# Side-chain preferences of a minibinder against a Floricoccus MaoC-like protein

The target was a MaoC-like domain-containing protein from Floricoccus. Its site combined an exposed β-strand, a neighbouring helical surface and the adjoining loops.

Target sequence: MIEEIIFSSSDLEKFRLISGDNNSVHDTGLVFGMLIMARIEGILSNKGIKFSEIEYRFLKPLYTEHTATLKIYDSKSFSLFLDAELIGEGEYND

Starting minibinder, 81 residues: QEREETVEILGLRQRARQPPDLPPDDASLRTVLENQARELAASPDPDAFKRSFRAQLRAVGFNAEQADRLTRAIDLLARRQ

The two are predicted to dock like this:
Amino acid sequence: MIEEIIFSSSDLEKFRLISGDNNSVHDTGLVFGMLIMARIEGILSNKGIKFSEIEYRFLKPLYTEHTATLKIYDSKSFSLFLDAELIGEGEYND
Amino acid sequence: QEREETVEILGLRQRARQPPDLPPDDASLRTVLENQARELAASPDPDAFKRSFRAQLRAVGFNAEQADRLTRAIDLLARRQ
């Protein structure tokens, strides 16, 4: 199963207000790790996948306006790609 | 050395792992929820605060189930402060 993930600068501004996280590292458009995880969780949930545990391993940064590809495998695992580059991966469990 | 954070929210456990060569991670989800709960506890209109919080989560892309779970989480946390 393949899904696209993209964040805008507006998304980061809104999340900055919600979280109170004013870390300047995000001024470059670096997407908050919490947003990436939340989007992946939401995609799984929207597809009716039930789980009580989710893990994500950040490997490389994701920036606003870049389209990442989420691949969800039958092994209850997933990988996040930016073009051909693996930028993150994880698993979910019942 | 790899950094790891674990947060449990109403029966959902989330783990994040980050290699040391990536930029330092943000405020944890736990910290965000604790801060929002503190604001809720101090709010003159808690129901309006929760409606606004839920709407902000939806606006940034959280689905309805996620927004509801996090709103319930800050409500529970606020009652303990």

All structures and effects described here were predicted, and none rested on measurement.

Initially, binder Arg13, Arg15 and Arg17 paired through their backbones with the target strand from Ser52 to Phe58, while the binder helices covered target Ile18, Met34 and Ala38. Each step modified the baseline, the best design so far, and was compared with it. Substitutions were carried forward only where stated.

## 1. p.Arg17His/p.Gln56Leu/p.Arg69Leu

Binding was modelled for p.Arg17His/p.Gln56Leu/p.Arg69Leu, which hurt it greatly. Binder His17 preserved strand pairing but replaced a salt bridge to target Glu55 with a hydrogen bond, and Leu69 lost the bridge to target Glu41. These losses probably outweighed the added packing of binder Leu56 against target Leu17.

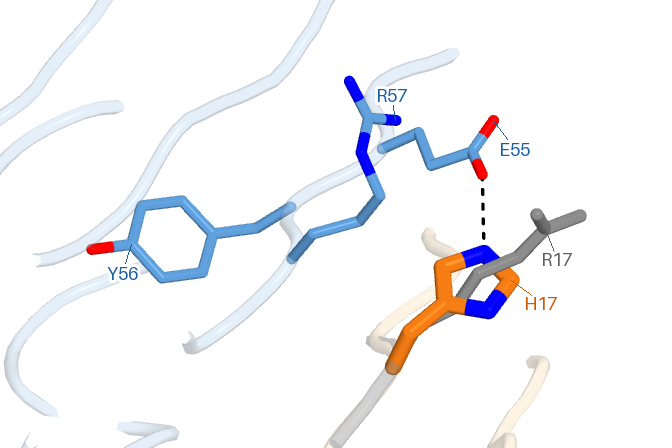
Substitution p.Arg17His near target Glu55 and Arg57, with the old side chain gray, the new one orange and target residues blue. Each close-up shows one of several predicted models, with close polar atoms joined by dashes; some don't hold up in repeat predictions, and the text doesn't count them.

## 2. p.Leu12Val/p.Gln36Glu/p.Phe62Val

Per the model, binding after p.Leu12Val/p.Gln36Glu/p.Phe62Val moved sharply downward. Binder Leu12 had contacted target Phe51 and Ser52, Gln36 the backbone of target Ile18, and Phe62 target Ala38. The variant could not be placed reliably, so loss of packing through the smaller valines remained conjecture.

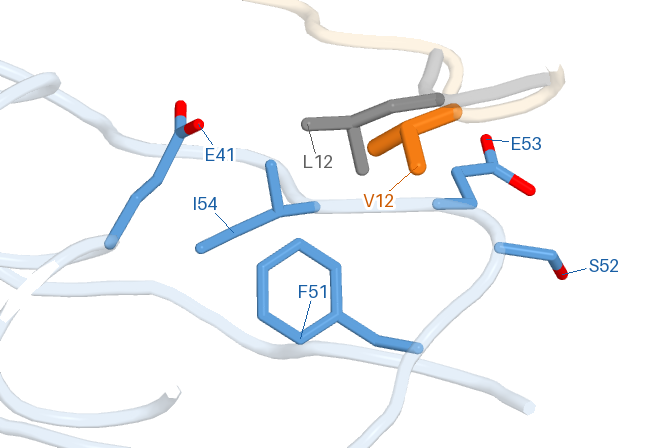
Substitution p.Leu12Val near target Phe51 and Ser52.

## 3. p.Ser28Asn/p.Gly61Val

The p.Ser28Asn/p.Gly61Val variant showed poorer predicted binding. Binder position 28 stayed peripheral. Val61 reached target Ala38, whereas glycine had grazed target Arg39, but neighbouring packing against target Asp11 and Glu41 disappeared. A branched residue may have strained the binder loop.

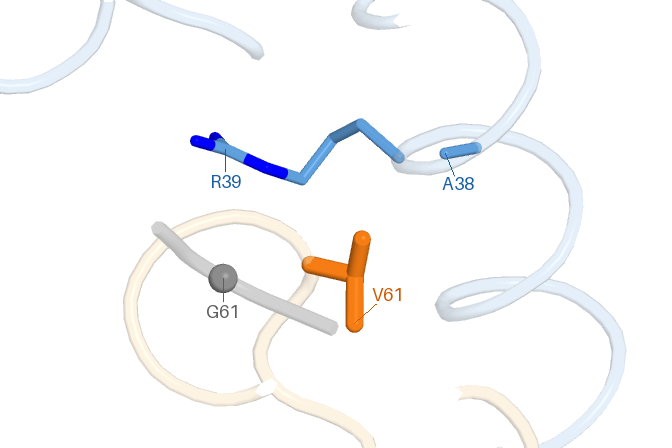
Substitution p.Gly61Val beside target Ala38 and Arg39.

## 4. p.Gln18Tyr/p.Leu29Tyr

The model indicated that p.Gln18Tyr/p.Leu29Tyr strengthened the interface, and both substitutions entered the baseline. The tyrosines kept their predecessors' partners, target Phe58 and Met34 respectively, and binder Glu2 gained a salt bridge to target Arg57. Aromatic rings plausibly offered broader packing against phenylalanine and methionine, although their contributions were not separated.

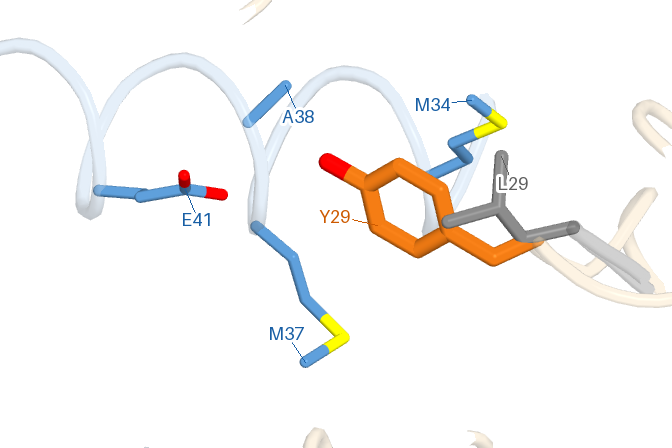
Substitution p.Leu29Tyr near target Met34, Met37 and Ala38.

## 5. p.Tyr18Lys

The p.Tyr18Lys mutant looked about equal to the baseline in prediction and was not adopted. Lysine still lay against target Phe58, although the bridge from binder Glu2 to target Arg57 was lost. Its long aliphatic stem apparently served as well as a ring.

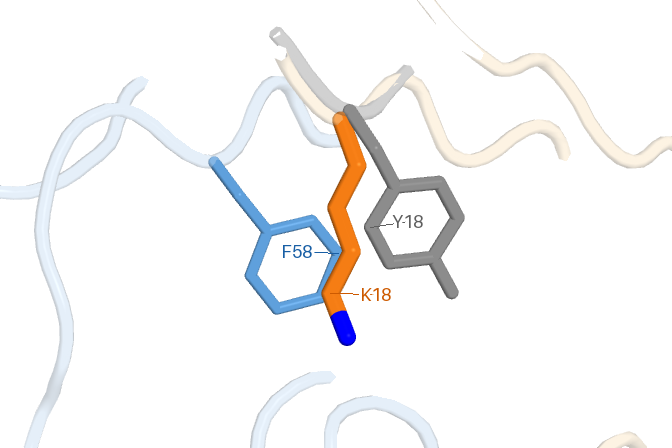
Substitution p.Tyr18Lys beside target Phe58.

## 6. p.Arg17Gly/p.Asp25Trp

Binding was computed for p.Arg17Gly/p.Asp25Trp, which impaired it. Binder Trp25, replacing a marginal aspartate, reached target His26, Leu30, Gly33 and Phe58. Binder Gly17 kept its backbone hydrogen bonds but surrendered the salt bridge to target Glu55 and packing against target Arg57, probably the greater cost.

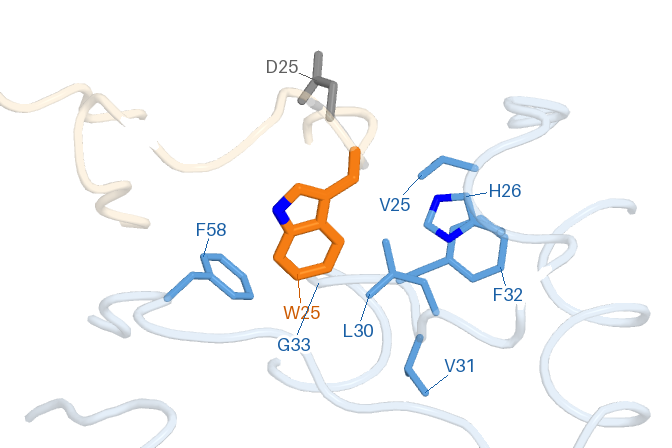
Substitution p.Asp25Trp near target His26, Leu30 and Phe58.

## 7. p.Arg13Gln/p.Asp26Pro

Predicted binding after p.Arg13Gln/p.Asp26Pro fell below the baseline. Binder Gln13 reproduced the arginine's contacts. Pro26 rested against target Asp21 and Asn23, abandoning the aspartate's hydrogen bonds to target His26 and Gly33. Proline's rigid, nonpolar ring may have redirected the loop.

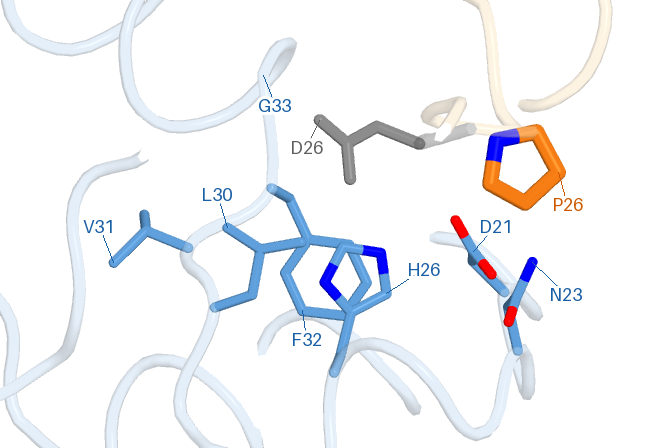
Substitution p.Asp26Pro near target Asp21, Asn23 and His26.

## 8. p.Leu12Arg/p.Pro24Tyr/p.Phe62Asp

The p.Leu12Arg/p.Pro24Tyr/p.Phe62Asp variant showed far poorer predicted binding, with no dependable bound arrangement. Binder Pro24 had been peripheral, but Leu12 had covered target Phe51, and Phe62 target Met34 and Ala38. Placing charges against these nonpolar surfaces was a plausible cause.

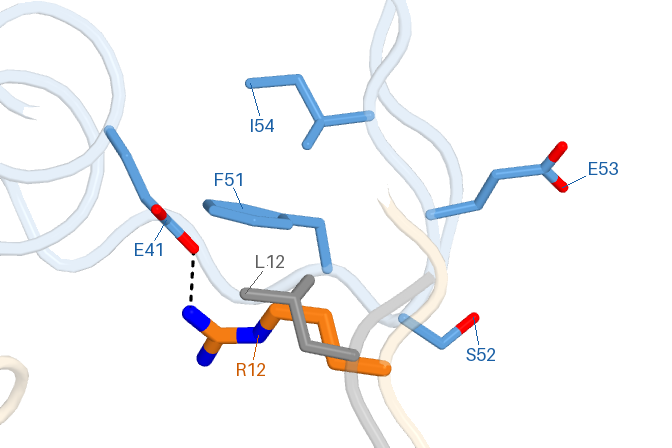
Substitution p.Leu12Arg near target Phe51 and Ile54.

## 9. p.Asp25Tyr/p.Val32Leu/p.Gln66Asn

According to the model, p.Asp25Tyr/p.Val32Leu/p.Gln66Asn greatly weakened the interface. Binder Tyr25 gained packing around target Leu30, and Leu32 against target Phe15. The shorter Asn66 hydrogen-bonded to target Glu41 instead of the target Ala38 backbone, while links to target Asn46 and Arg57 were lost elsewhere. Extra packing apparently could not offset the disturbed polar contacts.

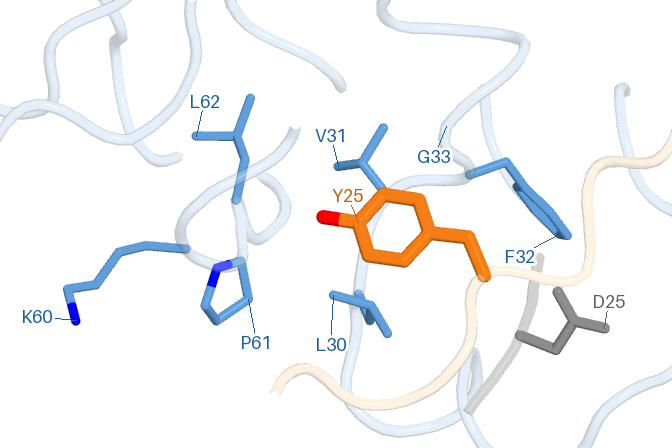
Substitution p.Asp25Tyr near target Leu30, Phe32 and Gly33.

## 10. p.Tyr18Glu/p.Tyr29Phe

The p.Tyr18Glu/p.Tyr29Phe mutant looked like a large setback in prediction. Packing against target Phe58 and Met34 persisted, and the only loss, the binder Glu2 salt bridge, had been tolerated in step 5. The contacts therefore left the decline unexplained.

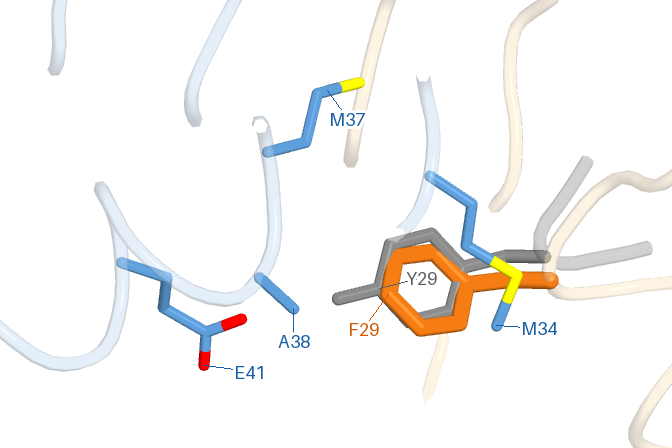
Substitution p.Tyr29Phe near target Met34 and Ala38.

## 11. p.Pro24Glu/p.Asp26Arg

Binding was modelled for p.Pro24Glu/p.Asp26Arg, which neither helped nor hurt appreciably. Binder Glu24 found no stable partner, and Arg26 merely grazed target Asp21, giving up hydrogen bonds to target His26 and Gly33. Those bonds were perhaps dispensable, or offset by new packing of binder Ala27 against target Phe15.

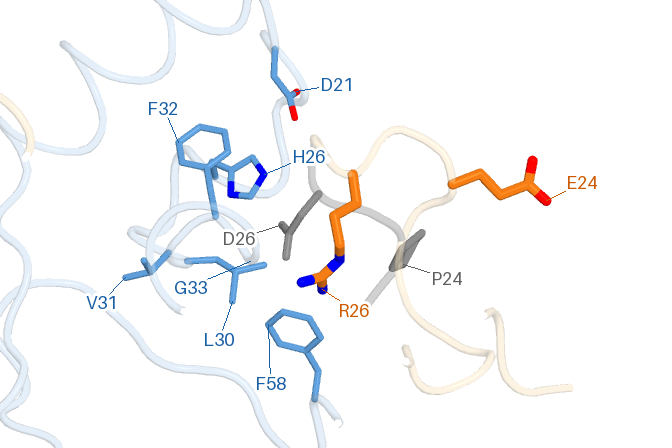
Substitutions p.Pro24Glu/p.Asp26Arg near target Asp21, His26 and Gly33.

## 12. p.Tyr29Phe/p.Gln36Tyr/p.Val60Ile

Computed binding after p.Tyr29Phe/p.Gln36Tyr/p.Val60Ile moved downward. Binder Phe29 still met target Met34, and Tyr36 added packing against target Ile18. Binder Ile60 gained target Phe15 but lost target Asp11, Ile18 and Leu35, suggesting a poorer fit. Removal of the binder Tyr29 hydroxyl, shared with step 10, may also have contributed.

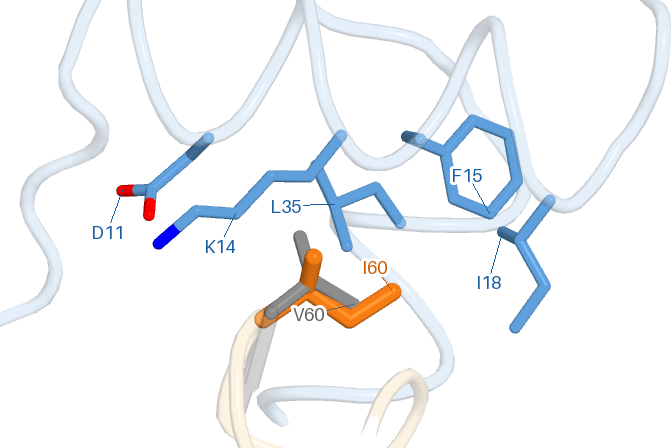
Substitution p.Val60Ile near target Lys14, Phe15 and Ile18.

## 13. p.Pro24Trp/p.Ser28Thr/p.Asn35Arg

The p.Pro24Trp/p.Ser28Thr/p.Asn35Arg variant showed better predicted binding and became the baseline. All three binder positions had been marginal, and Thr28 remained so. Trp24 lay against target Leu30 and Phe58 and made a backbone hydrogen bond to target His26, while Arg35 bonded to the target Ile18 backbone. Either larger residue could have helped by extending the interface.

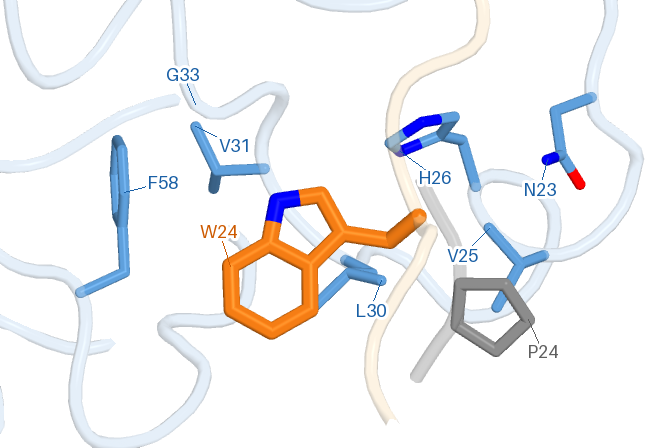
Substitution p.Pro24Trp near target His26, Leu30 and Phe58.

## 14. p.Asp26Asn/p.Phe62Tyr/p.Arg69Lys

The model indicated that p.Asp26Asn/p.Phe62Tyr/p.Arg69Lys weakened the interface. Binder Asn26 removed a negative charge near target Asp21, and Tyr62 reached target Phe15. However, Lys69 failed to keep the salt bridge to target Glu41, and the binder Glu2 bridge also disappeared. Arginine's reach may have mattered beyond its charge.

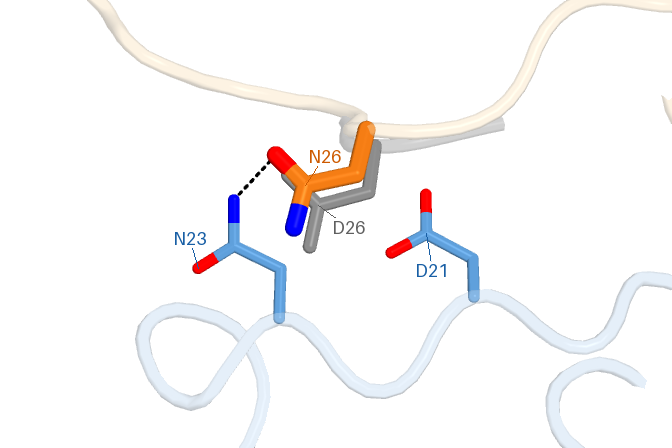
Substitution p.Asp26Asn beside target Asp21 and Asn23.

## 15. p.Gln14Tyr

The p.Gln14Tyr mutant looked like an improvement in prediction and was carried forward. Like glutamine, binder Tyr14 hydrogen-bonded to target Glu41 and contacted target Ile54, but it also covered target Met37 and Glu41. Binder Gln66 gained a hydrogen bond to the same glutamate. Tyrosine probably suited this mixed surface by adding packing while retaining a polar tip.

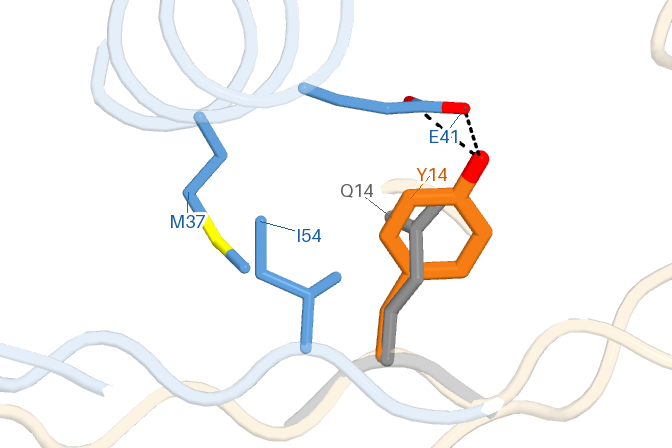
Substitution p.Gln14Tyr among target Met37, Glu41 and Ile54.

## 16. p.Pro19Ala/p.Ala59Gly

Binding was computed for p.Pro19Ala/p.Ala59Gly, which left it about the same. Binder Ala19, having the amide hydrogen that proline lacks, formed a backbone hydrogen bond with target Phe58, while its packing shifted from that residue to target Leu59. The exchange seemed balanced, and binder position 59 stayed marginal.

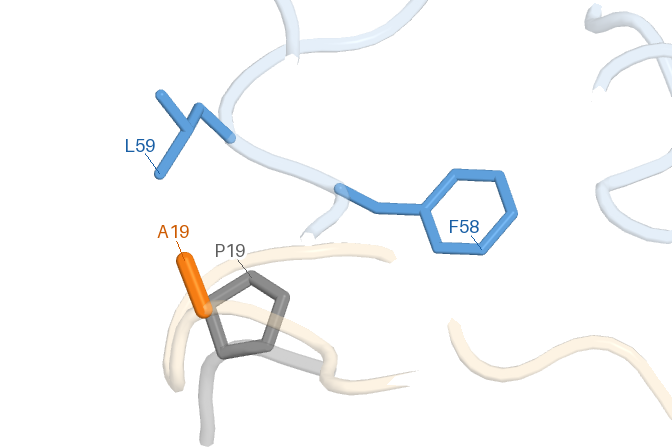
Substitution p.Pro19Ala beside target Phe58 and Leu59.

## 17. p.Tyr14Leu/p.Asp26Pro/p.Gln36Arg

Per the model, binding declined after p.Tyr14Leu/p.Asp26Pro/p.Gln36Arg. Binder Leu14 retained target Met37 and Ile54 but lost target Glu41. Pro26 removed the like charge near target Asp21, yet binder Ala27 lost its backbone bond to that residue. These losses may have outweighed the added packing of binder Arg36 against target Ile18.

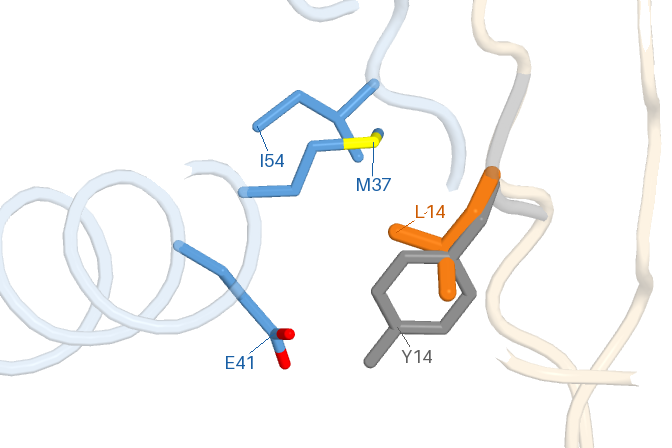
Substitution p.Tyr14Leu among target Met37, Glu41 and Ile54.

## 18. p.Glu8Asp/p.Pro19Ala/p.Ala59Gly

The p.Glu8Asp/p.Pro19Ala/p.Ala59Gly variant showed essentially unchanged predicted binding. Binder Ala19 repeated the exchange at target Phe58 seen in step 16, and Gly59 remained peripheral. Neither acid at binder position 8 engaged the target steadily, consistent with the neutral result.

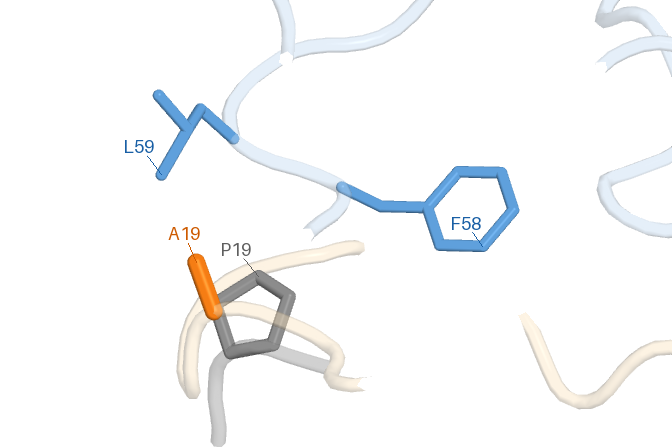
Substitution p.Pro19Ala near target Phe58 and Leu59.

## 19. p.Asn63Tyr

According to the model, p.Asn63Tyr weakened the interface. Binder Tyr63 lay against target Gly42 and Asn46 but lost the asparagine's hydrogen bond to the latter, and binder Glu65 lost its bond to target Ser45. This polar patch appeared to favor hydrogen bonding over bulk.

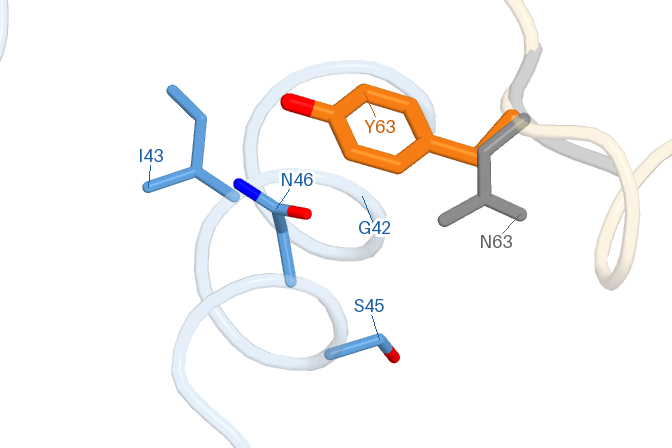
Substitution p.Asn63Tyr near target Gly42, Ser45 and Asn46.

## The resulting design and the target's preferences

The best design carried p.Gln14Tyr/p.Gln18Tyr/p.Pro24Trp/p.Ser28Thr/p.Leu29Tyr/p.Asn35Arg. It was predicted to bind far better than the starting design, with a confidently modelled interface.

Final sequence: QEREETVEILGLRYRARYPPDLPWDDATYRTVLERQARELAASPDPDAFKRSFRAQLRAVGFNAEQADRLTRAIDLLARRQ

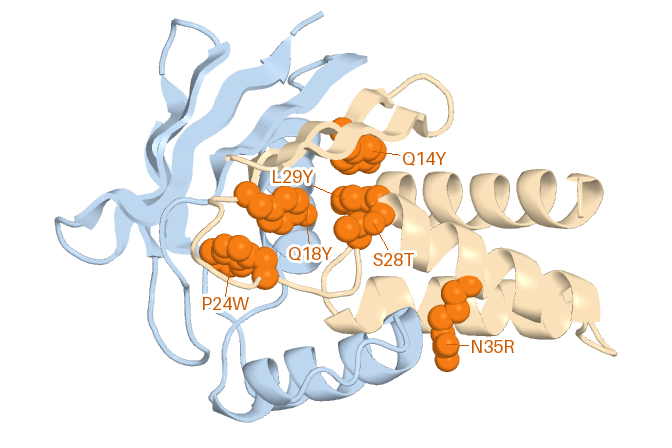
The final complex, with the target pale blue, the binder pale orange and side chains differing from the start as orange spheres.

The predictions favored a binder strand paired with target Ser52 to Phe58, with Arg15 and Arg17 meeting the acidic patch of target Glu53 and Glu55. Binder Tyr14, combining a ring with a hydrogen bond to target Glu41, was the only gain isolated to one substitution. Binder Tyr29 against target Met34, Trp24 against target Phe58 and Arg35, finally beside target Gly20, were supported only in combinations. Binder position 18 accepted tyrosine or lysine, and position 19 proline or alanine.

The favored designs also kept hydrophobic binder Leu12, Val60 and Phe62, together with Asn63, Gln66 and Arg69 as polar partners for target Asn46, the target Ala38 backbone and target Glu41. The predictions argued directly against tyrosine at binder position 63. Less certainly, because the substitutions were grouped, they argued against shrinking or charging binder positions 12 and 62, replacing Arg17 or Arg69, removing the Tyr29 hydroxyl, or placing proline at position 26. Added bulk was generally favored only where existing hydrogen bonds and salt bridges survived.